# Tuning a nanobody against an FHA domain-containing protein

The target is an FHA domain-containing protein from Coriobacteriales.

Target sequence: MTGEALGINGARCIVGRERAAADVVLRDPNVSRRHAQLTYTGSDWSIEDLNSTNGTLVNNRRISRCPLRDGDLLTFGLSTFEFRG

Starting nanobody, numbered sequentially rather than by an antibody scheme: EVQLVESGGGLVQPGGSLRLSCAASGFTFSTSEMSWVRQAPGKGLEWVATIGRSSDITYYVDSVKGRFTISRDNAKKSLYLQMNSLRAEDTAVYYCARTRLILDFNGISPKILHRGQGTLVTVSS

Backbone model:
């Protein structure tokens, strides 16, 4: 279920390789089944690495948890995306 | 000047195959994410497939999975789409595109940075 996981004060989106465990499914074998989580708190976006095997990069820097801004570059495995909030 | 030149379109019967090619110039092909998009008569653009810088990283719209294969040759600065088991609904102008994938809470969608003029594929009895 994309975009409505909690429905309380924000939204949560799991990025991963496995359809049963992720809201955004990436077909990249270098992506973990549950790789990273994007969260919107009603005012701010953030991203958290979920102990992925290959790590999560934001603007080419490895992160554990950090704020996100519109236009940030996100890398999971070998897949890179532009975030749009 | 960025140029993307598609070729390989034509008339084909249902169940047939075609291979589309795209010659690229004017940008660093080997580090670019590339896509095929198509436009059926009377419809808007539909994303078909994307290949990352690594050829192992590919994405397809559900309607073409298992039938279409995107590939690239960085030495030749070329992008390809092998289309098998073609259906009438695959009839469209196919465009080669340099793209950036966008991630939001609704999922993944392409942002087109550059697009060619297209090559027509007609699937008809």
């Amino acid at each position: 279920m994309t975009g409505e996981a909690l429905g309380i004060n924000g939204a949560r989106c799991i990025v991963g390789r496995e359809r049963a465990a992720a809201d955004v499914v990436l077909r990249d074998p270098n992506v973990s089944r549950r790789h990273a989580q994007l969260t919107y708190t009603g005012s701010d976006w953030s991203i958290e690495d979920l102990n992925s095997t290959n790590g999560t990069l934001v603007n080419n820097r490895r992160i554990s948890r950090c704020p996100l801004r519109d236009g940030d570059l996100l890398t999971f495995g070998l897949s890179t995306f532009e975030f749009r909030g | 000047e960025v140029q993307l030149v598609e070729s390989g379109g034509g008339l084909v019967q249902p169940g047939g195959s075609l291979r589309l090619s795209c010659a690229a110039s004017g940008f660093t092909f080997s580090t670019s994410e590339m896509s095929w998009v198509r436009q059926a008569p009377g419809k808007g653009l539909e994303w078909v497939a994307t290949i990352g810088r690594s050829s192992d990283i590919t994405y397809y719209v559900d309607s073409v999975k298992g039938r279409f294969t995107i590939s690239r040759d960085n030495a030749k600065k070329s992008l390809y789409l092998q289309m098998n088991s073609l259906r009438a609904e695959d009839t469209a102008v196919y465009y080669c595109a340099r793209t950036r994938l966008i991630l939001d809470f609704n999922g993944i969608s392409p942002k087109i940075l550059h697009r060619g003029q297209g090559t027509l594929v007609t699937v008809s009895s």

Nothing here is measured experimentally; all structures and binding effects are computational predictions.

## Trial 1: S55N and L101M

The binder's S55, in CDR2, has no consistent target contact. Its L101, in CDR3, rests against target F81 and hydrogen-bonds to target E82, backbone to backbone. With S55N and L101M, the predicted association with the target improves, and this becomes the current lead.

N55 stays unengaged and M101 keeps leucine's partners, while binder L103 and I108 lose touch with target V24. Flexible methionine may fit F81 better, but the contacts don't explain the gain or say which mutation supplies it.

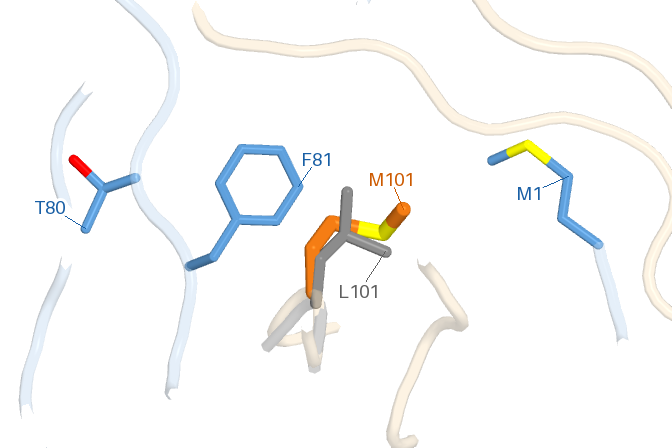
Binder L101M, with the old side chain gray and the new one orange, beside target M1, T80 and F81 in blue. Dashes in these pictures mark polar contacts in a single prediction; the text follows the consensus of the predictions, so the two can differ.

## Trial 2: L103I

In CDR3, L103 touches target F81, and its backbone pairs with that of target E82 and R84. As for L103I, modelled binding improves, so the mutation is carried forward.

Isoleucine keeps those interactions and adds target V15 and F83. It is the same size as leucine but branches nearer the backbone, a shape that probably suits this hydrophobic patch better.

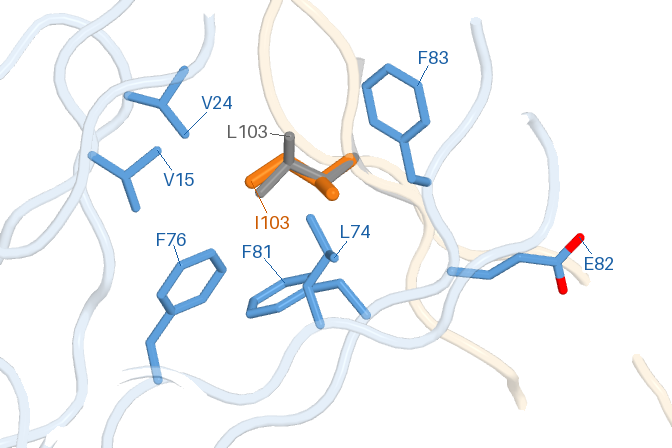
L103I among target V15, V24, F81 and F83.

## Trial 3: T58P and Y59L

In CDR2, T58 only grazes target R27, while Y59 lies against target L26 and R27 and hydrogen-bonds to the R27 backbone. Together, T58P and Y59L greatly weaken predicted binding, and the current lead stays.

The variant cannot be placed reliably on the target. Leucine lacks tyrosine's hydroxyl and proline may distort the binder's strand, so either could be responsible.

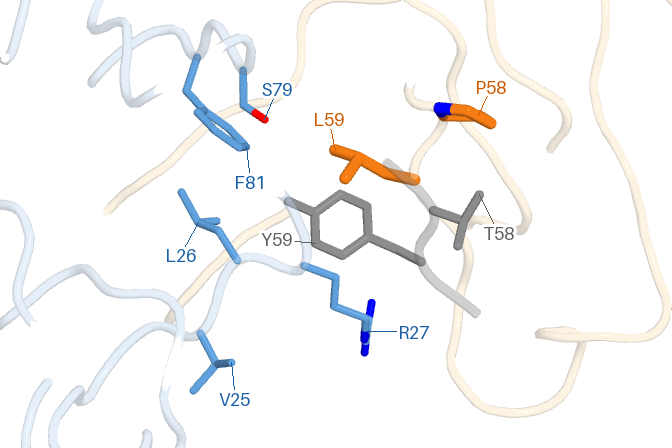
T58P and Y59L with target L26, R27 and S79.

## Trial 4: D56L and I103L

Binder D56, in CDR2, sits against target P29, and binder I103 contacts target V15, F81 and F83. With D56L and the reversion I103L, the computed association deteriorates sharply. Neither is kept.

L56 only brushes target R27. L103 keeps its backbone bonds but trades target V15 and F83 for V24 and F76. Binder Y59 loses its hydrogen bond, and both it and binder I108 leave target L26. Trial 2 suggests the reversion accounts for some of the cost.

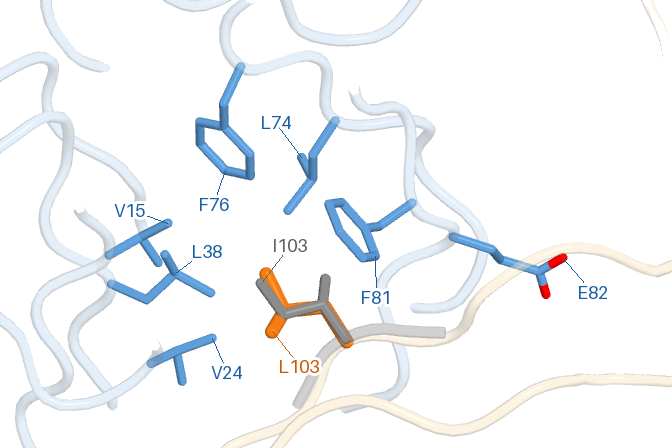
I103L with target V15, V24, F76 and F81.

## Trial 5: D56M and K111R

Binder D56 contacts target P29, and K111, in CDR3, makes glancing contact with target E82. In the case of D56M and K111R, predicted binding suffers badly, and both are dropped.

M56 just reaches target L78. R111 forms a salt bridge with E82 but also approaches target R84, whose positive charge may offset the benefit. Binder Y59 moves its hydrogen bond from target R27 to S79, and binder I103 loses target V15. Both replacements of D56 give up P29, which hints that aspartate helps seat CDR2, though neither is tested alone.

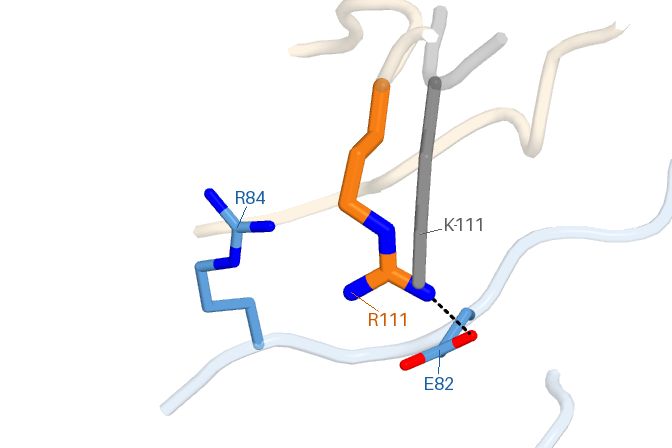
K111R near target E82 and R84.

## Trial 6: R53H

In CDR2, R53 has only a faint contact with target L78. R53H weakens modelled binding considerably and is not adopted.

Histidine finds no stable partner. Binder Y59 again switches its hydrogen bond to target S79, and binder I103 loses target V15 and F83. A peripheral position thus seems able to affect how the core sits.

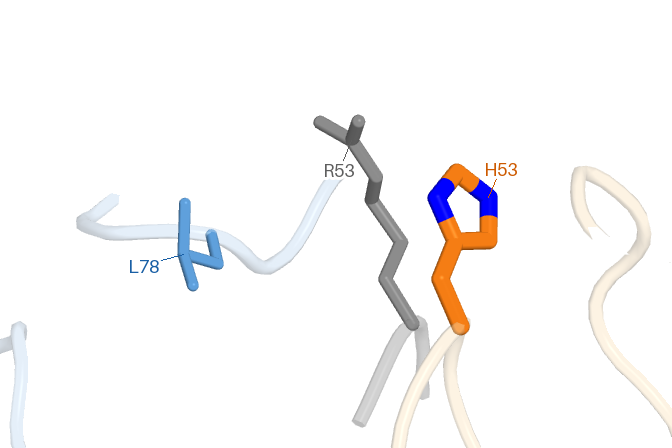
R53H near target L78.

## Trial 7: I57H and Y59W

In CDR2, I57 leans on target D28 and L78, while Y59 contacts target L26 and hydrogen-bonds to target R27. With I57H and Y59W, the predicted association becomes much poorer, leaving the current lead unchanged.

No trustworthy binding arrangement emerges. Tryptophan may be too bulky, or histidine too polar to stand in for isoleucine.

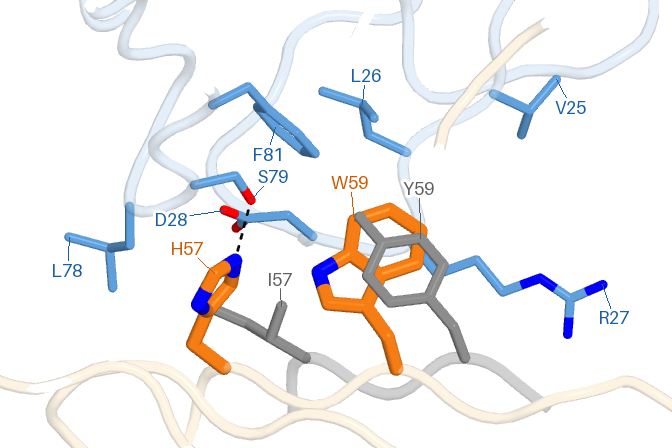
I57H and Y59W with target L26, R27, D28 and L78.

## Trial 8: M101F and F105K

Binder M101 lies against target F81. Further along CDR3, F105 nestles among target A11, R12, C13, L38, T39, Y40, W45 and F83. As for M101F with F105K, computed binding suffers heavily, and the pair is discarded.

F101 keeps methionine's interactions and adds target M1, but K105 merely skims target I8. The binder changes position, losing the salt bridge from its R100 to target E82 along with contacts to target V15 and L26. Lysine is the likelier culprit, since burying a charge in a largely hydrophobic pocket is costly, but this trial doesn't isolate it.

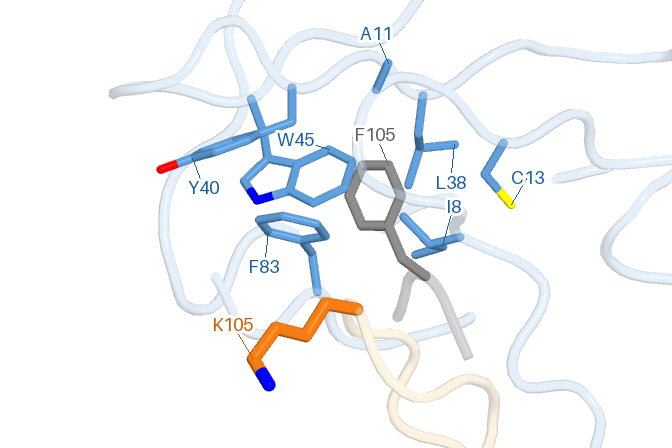
F105K with target I8, A11, C13, Y40 and W45.

## Trial 9: I103N and G107R

In CDR3, I103 occupies the patch formed by target V15, F81 and F83, and G107 lightly touches target V24. I103N and G107R severely weaken predicted binding and are not retained.

The binder's placement is too uncertain to assign contacts. Asparagine would put a polar amide among nonpolar side chains, and arginine may not fit where glycine does.

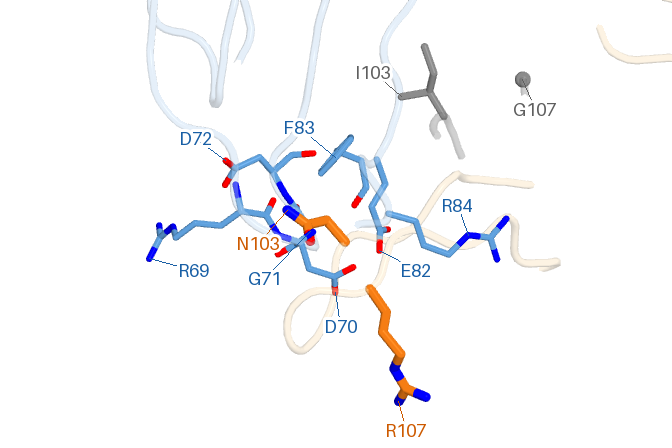
I103N and G107R, overlaid on the earlier design's pose, with target D70, E82, F83 and R84.

## Trial 10: E33F and R53I

E33 in CDR1 and R53 in CDR2 are charged residues that only graze target T80 and L78, respectively. With E33F and R53I, the modelled association improves, and this variant becomes the current lead.

F33 now settles against target S79, and I53 against L78. Nonpolar side chains probably cover this stretch more readily than charged ones, which must shed water to come close. Their separate contributions are unknown.

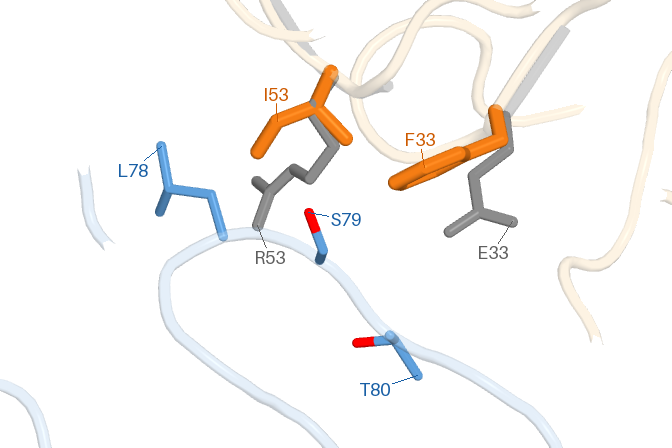
E33F and R53I beside target L78, S79 and T80.

## Trial 11: I108S

In CDR3, I108 bridges target L26 and F81. When it comes to I108S, predicted binding suffers greatly, so isoleucine stays.

Serine makes no lasting contact, and the binder moves. Its I103 loses target V15, V24 and F83, and a new salt bridge from its K111 to target E82 does not compensate. The nonpolar bulk of I108 likely braces the loop.

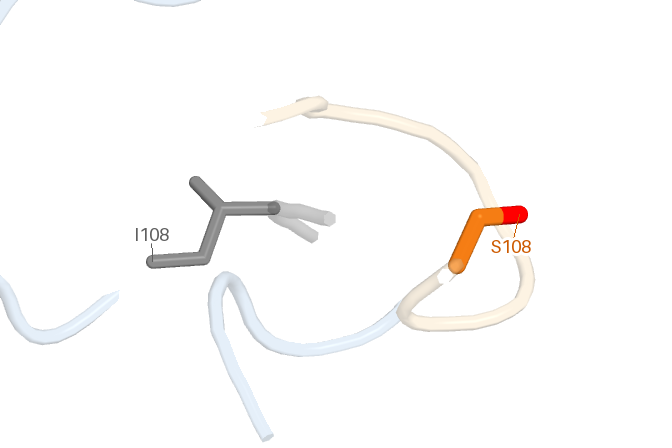
I108S, with the old binder overlaid on the new pose and no target residue near enough to draw.

## Trial 12: I57K

Binder I57 rests against target D28. I57K strongly weakens computed binding and is set aside.

Lysine next to aspartate might suggest a salt bridge, but no dependable complex is predicted. The site may need compact nonpolar packing more than a complementary charge, which would also fit trial 7.

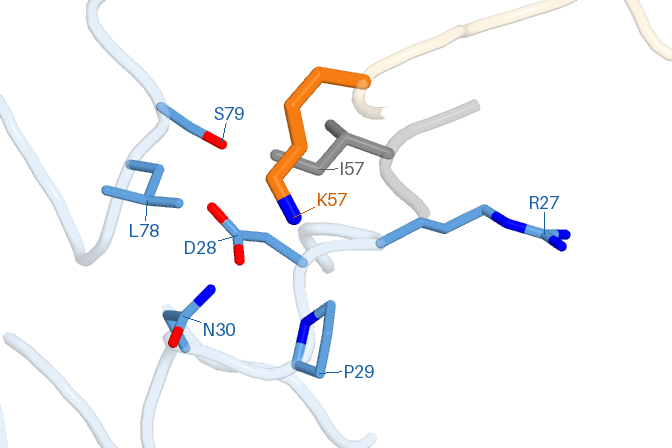
I57K with target R27, D28, P29 and L78.

## Trial 13: F33I and I53Q

Binder F33 and I53 cover target S79 and L78, respectively. With F33I and I53Q, the predicted association deteriorates markedly, and the current lead stands.

I33 only brushes target T80, and Q53 scarcely reaches L78, much like the starting residues. Position 33 may need a broad ring, position 53 may need a nonpolar side chain, or both.

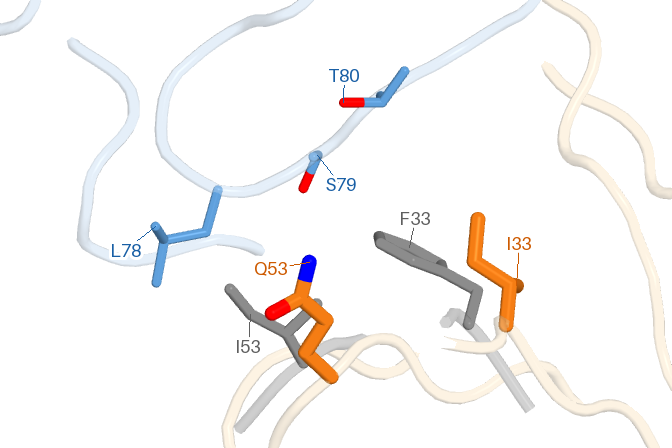
F33I and I53Q beside target L78, S79 and T80.

## Trial 14: I103V and G107V

Binder I103 now contacts target V15, V24, F81 and F83, with binder G107 at the edge of V24. As for I103V with G107V, modelled binding suffers severely, and neither is kept.

The model gives no credible placement. Valine may be too short at 103, or the loop may need glycine's small size and backbone freedom at 107. As in trial 9, the two effects can't be separated.

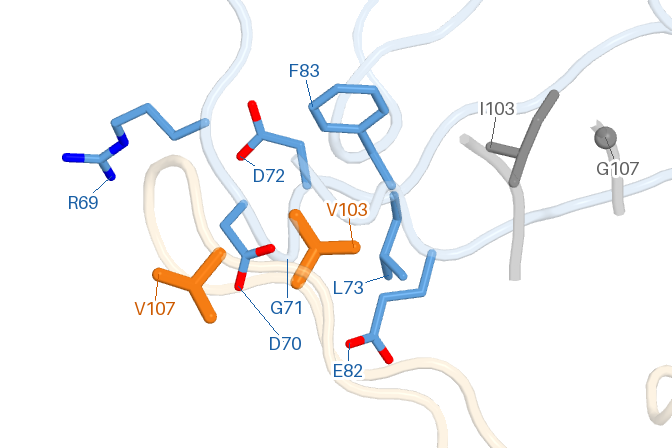
I103V and G107V, overlaid on the earlier design's pose, with target D70, L73, E82 and F83.

## Trial 15: I57N and Y59S

Binder I57 touches target D28, while binder Y59 lies along target R27 and hydrogen-bonds to its backbone. I57N and Y59S weaken predicted binding by a wide margin and are dropped.

The binding geometry is again unresolved. These smaller polar residues probably remove packing surface, and serine is unlikely to reach tyrosine's hydrogen-bond partner.

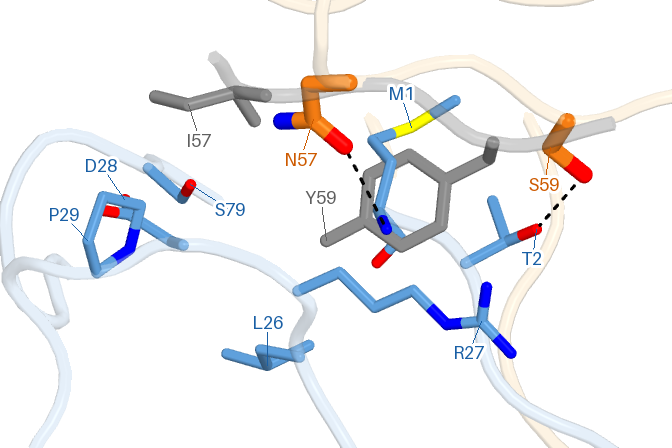
I57N and Y59S with target L26, R27, D28 and P29.

## Trial 16: T58E and F105L

Binder T58 skims target R27, and binder F105 fills the pocket that includes target Y40 and W45. With T58E and F105L, the computed association deteriorates, so the current lead is retained.

E58 still only skims R27, forming no salt bridge, while the binder's positive K65 now sits near that arginine. L105 holds on to just target A11, C13 and W45, suggesting that leucine suits the pocket's chemistry but underfills it.

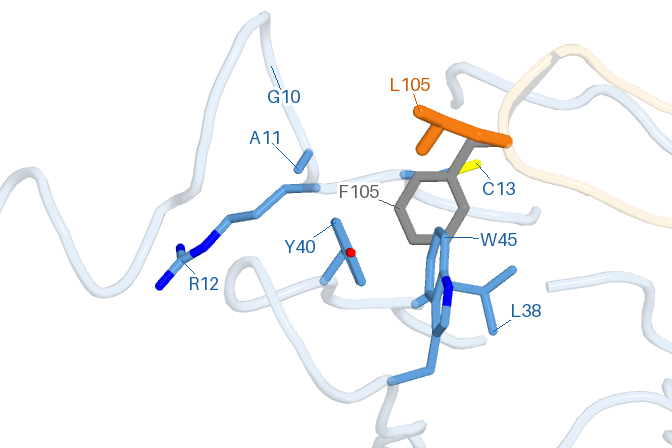
F105L with target A11, C13, L38, Y40 and W45.

## Trial 17: M101T

Binder M101 contacts target F81 and pairs with the backbone of target E82. In the case of M101T, predicted binding suffers steeply, and methionine stays.

Threonine preserves both interactions, yet binder I103 loses target F83 and binder I108 loses target L26. A short, polar, beta-branched residue may support the surrounding loop less well.

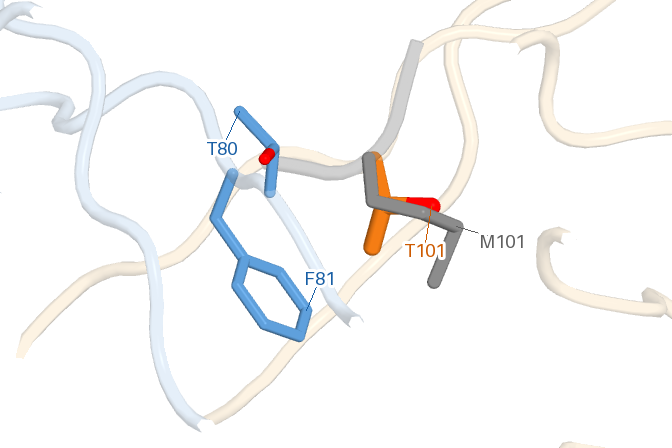
M101T beside target T80 and F81.

## Trial 18: M101D and I103L

Binder M101 and I103 share target F81, with I103 also reaching target V15, V24 and F83. M101D and I103L greatly weaken modelled binding and are not carried forward.

The backbone bonds and F81 contacts survive, but L103 misses V15 and F83. Binder F105 loses target T39 and Y40, and binder I108 trades target L26 for V24. Both mutations plausibly contribute, given trials 2 and 17.

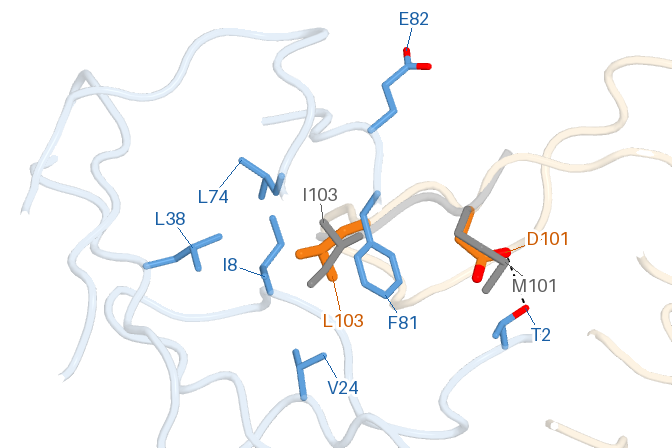
M101D and I103L with target V24, L74, F81 and E82.

## The best design and what this target wants

The best design comes from trial 10. It carries E33F, R53I, S55N, L101M and L103I, and is predicted to bind far better than the starting nanobody, with a confidently modelled interface.

Final sequence: EVQLVESGGGLVQPGGSLRLSCAASGFTFSTSFMSWVRQAPGKGLEWVATIGISNDITYYVDSVKGRFTISRDNAKKSLYLQMNSLRAEDTAVYYCARTRMIIDFNGISPKILHRGQGTLVTVSS

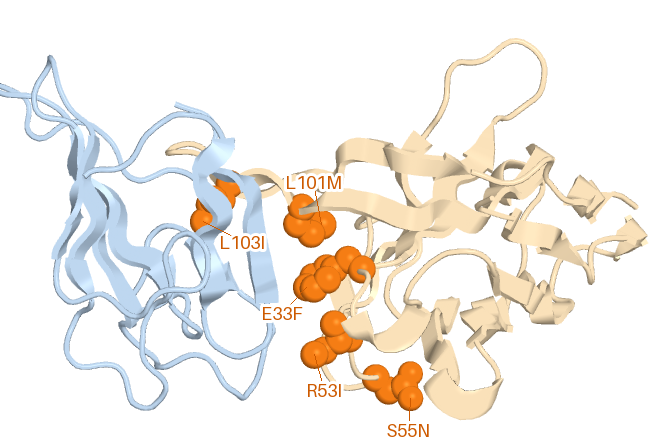
The final complex, with the target pale blue, the binder pale orange and side chains that differ from the start as orange spheres.

The predictions favor a CDR3 that pairs its backbone with target E82 and R84 and presents well-fitted hydrophobic side chains. That means methionine at binder position 101 against target F81, isoleucine at 103 reaching target V15 and F83, phenylalanine at 105 in the pocket by target Y40 and W45, and isoleucine at 108 across target L26 and F81. Binder R100 adds a salt bridge to target E82, and binder I102 lies against target E82 and R84, though neither is varied here.

Outside CDR3, they favor binder F33 and I53 together over target S79 and L78, with binder D56, I57 and Y59 along target P29, D28 and R27. They argue against polar or smaller residues at the hydrophobic anchors, leucine at 103, and adding a charge simply because an opposite one lies nearby.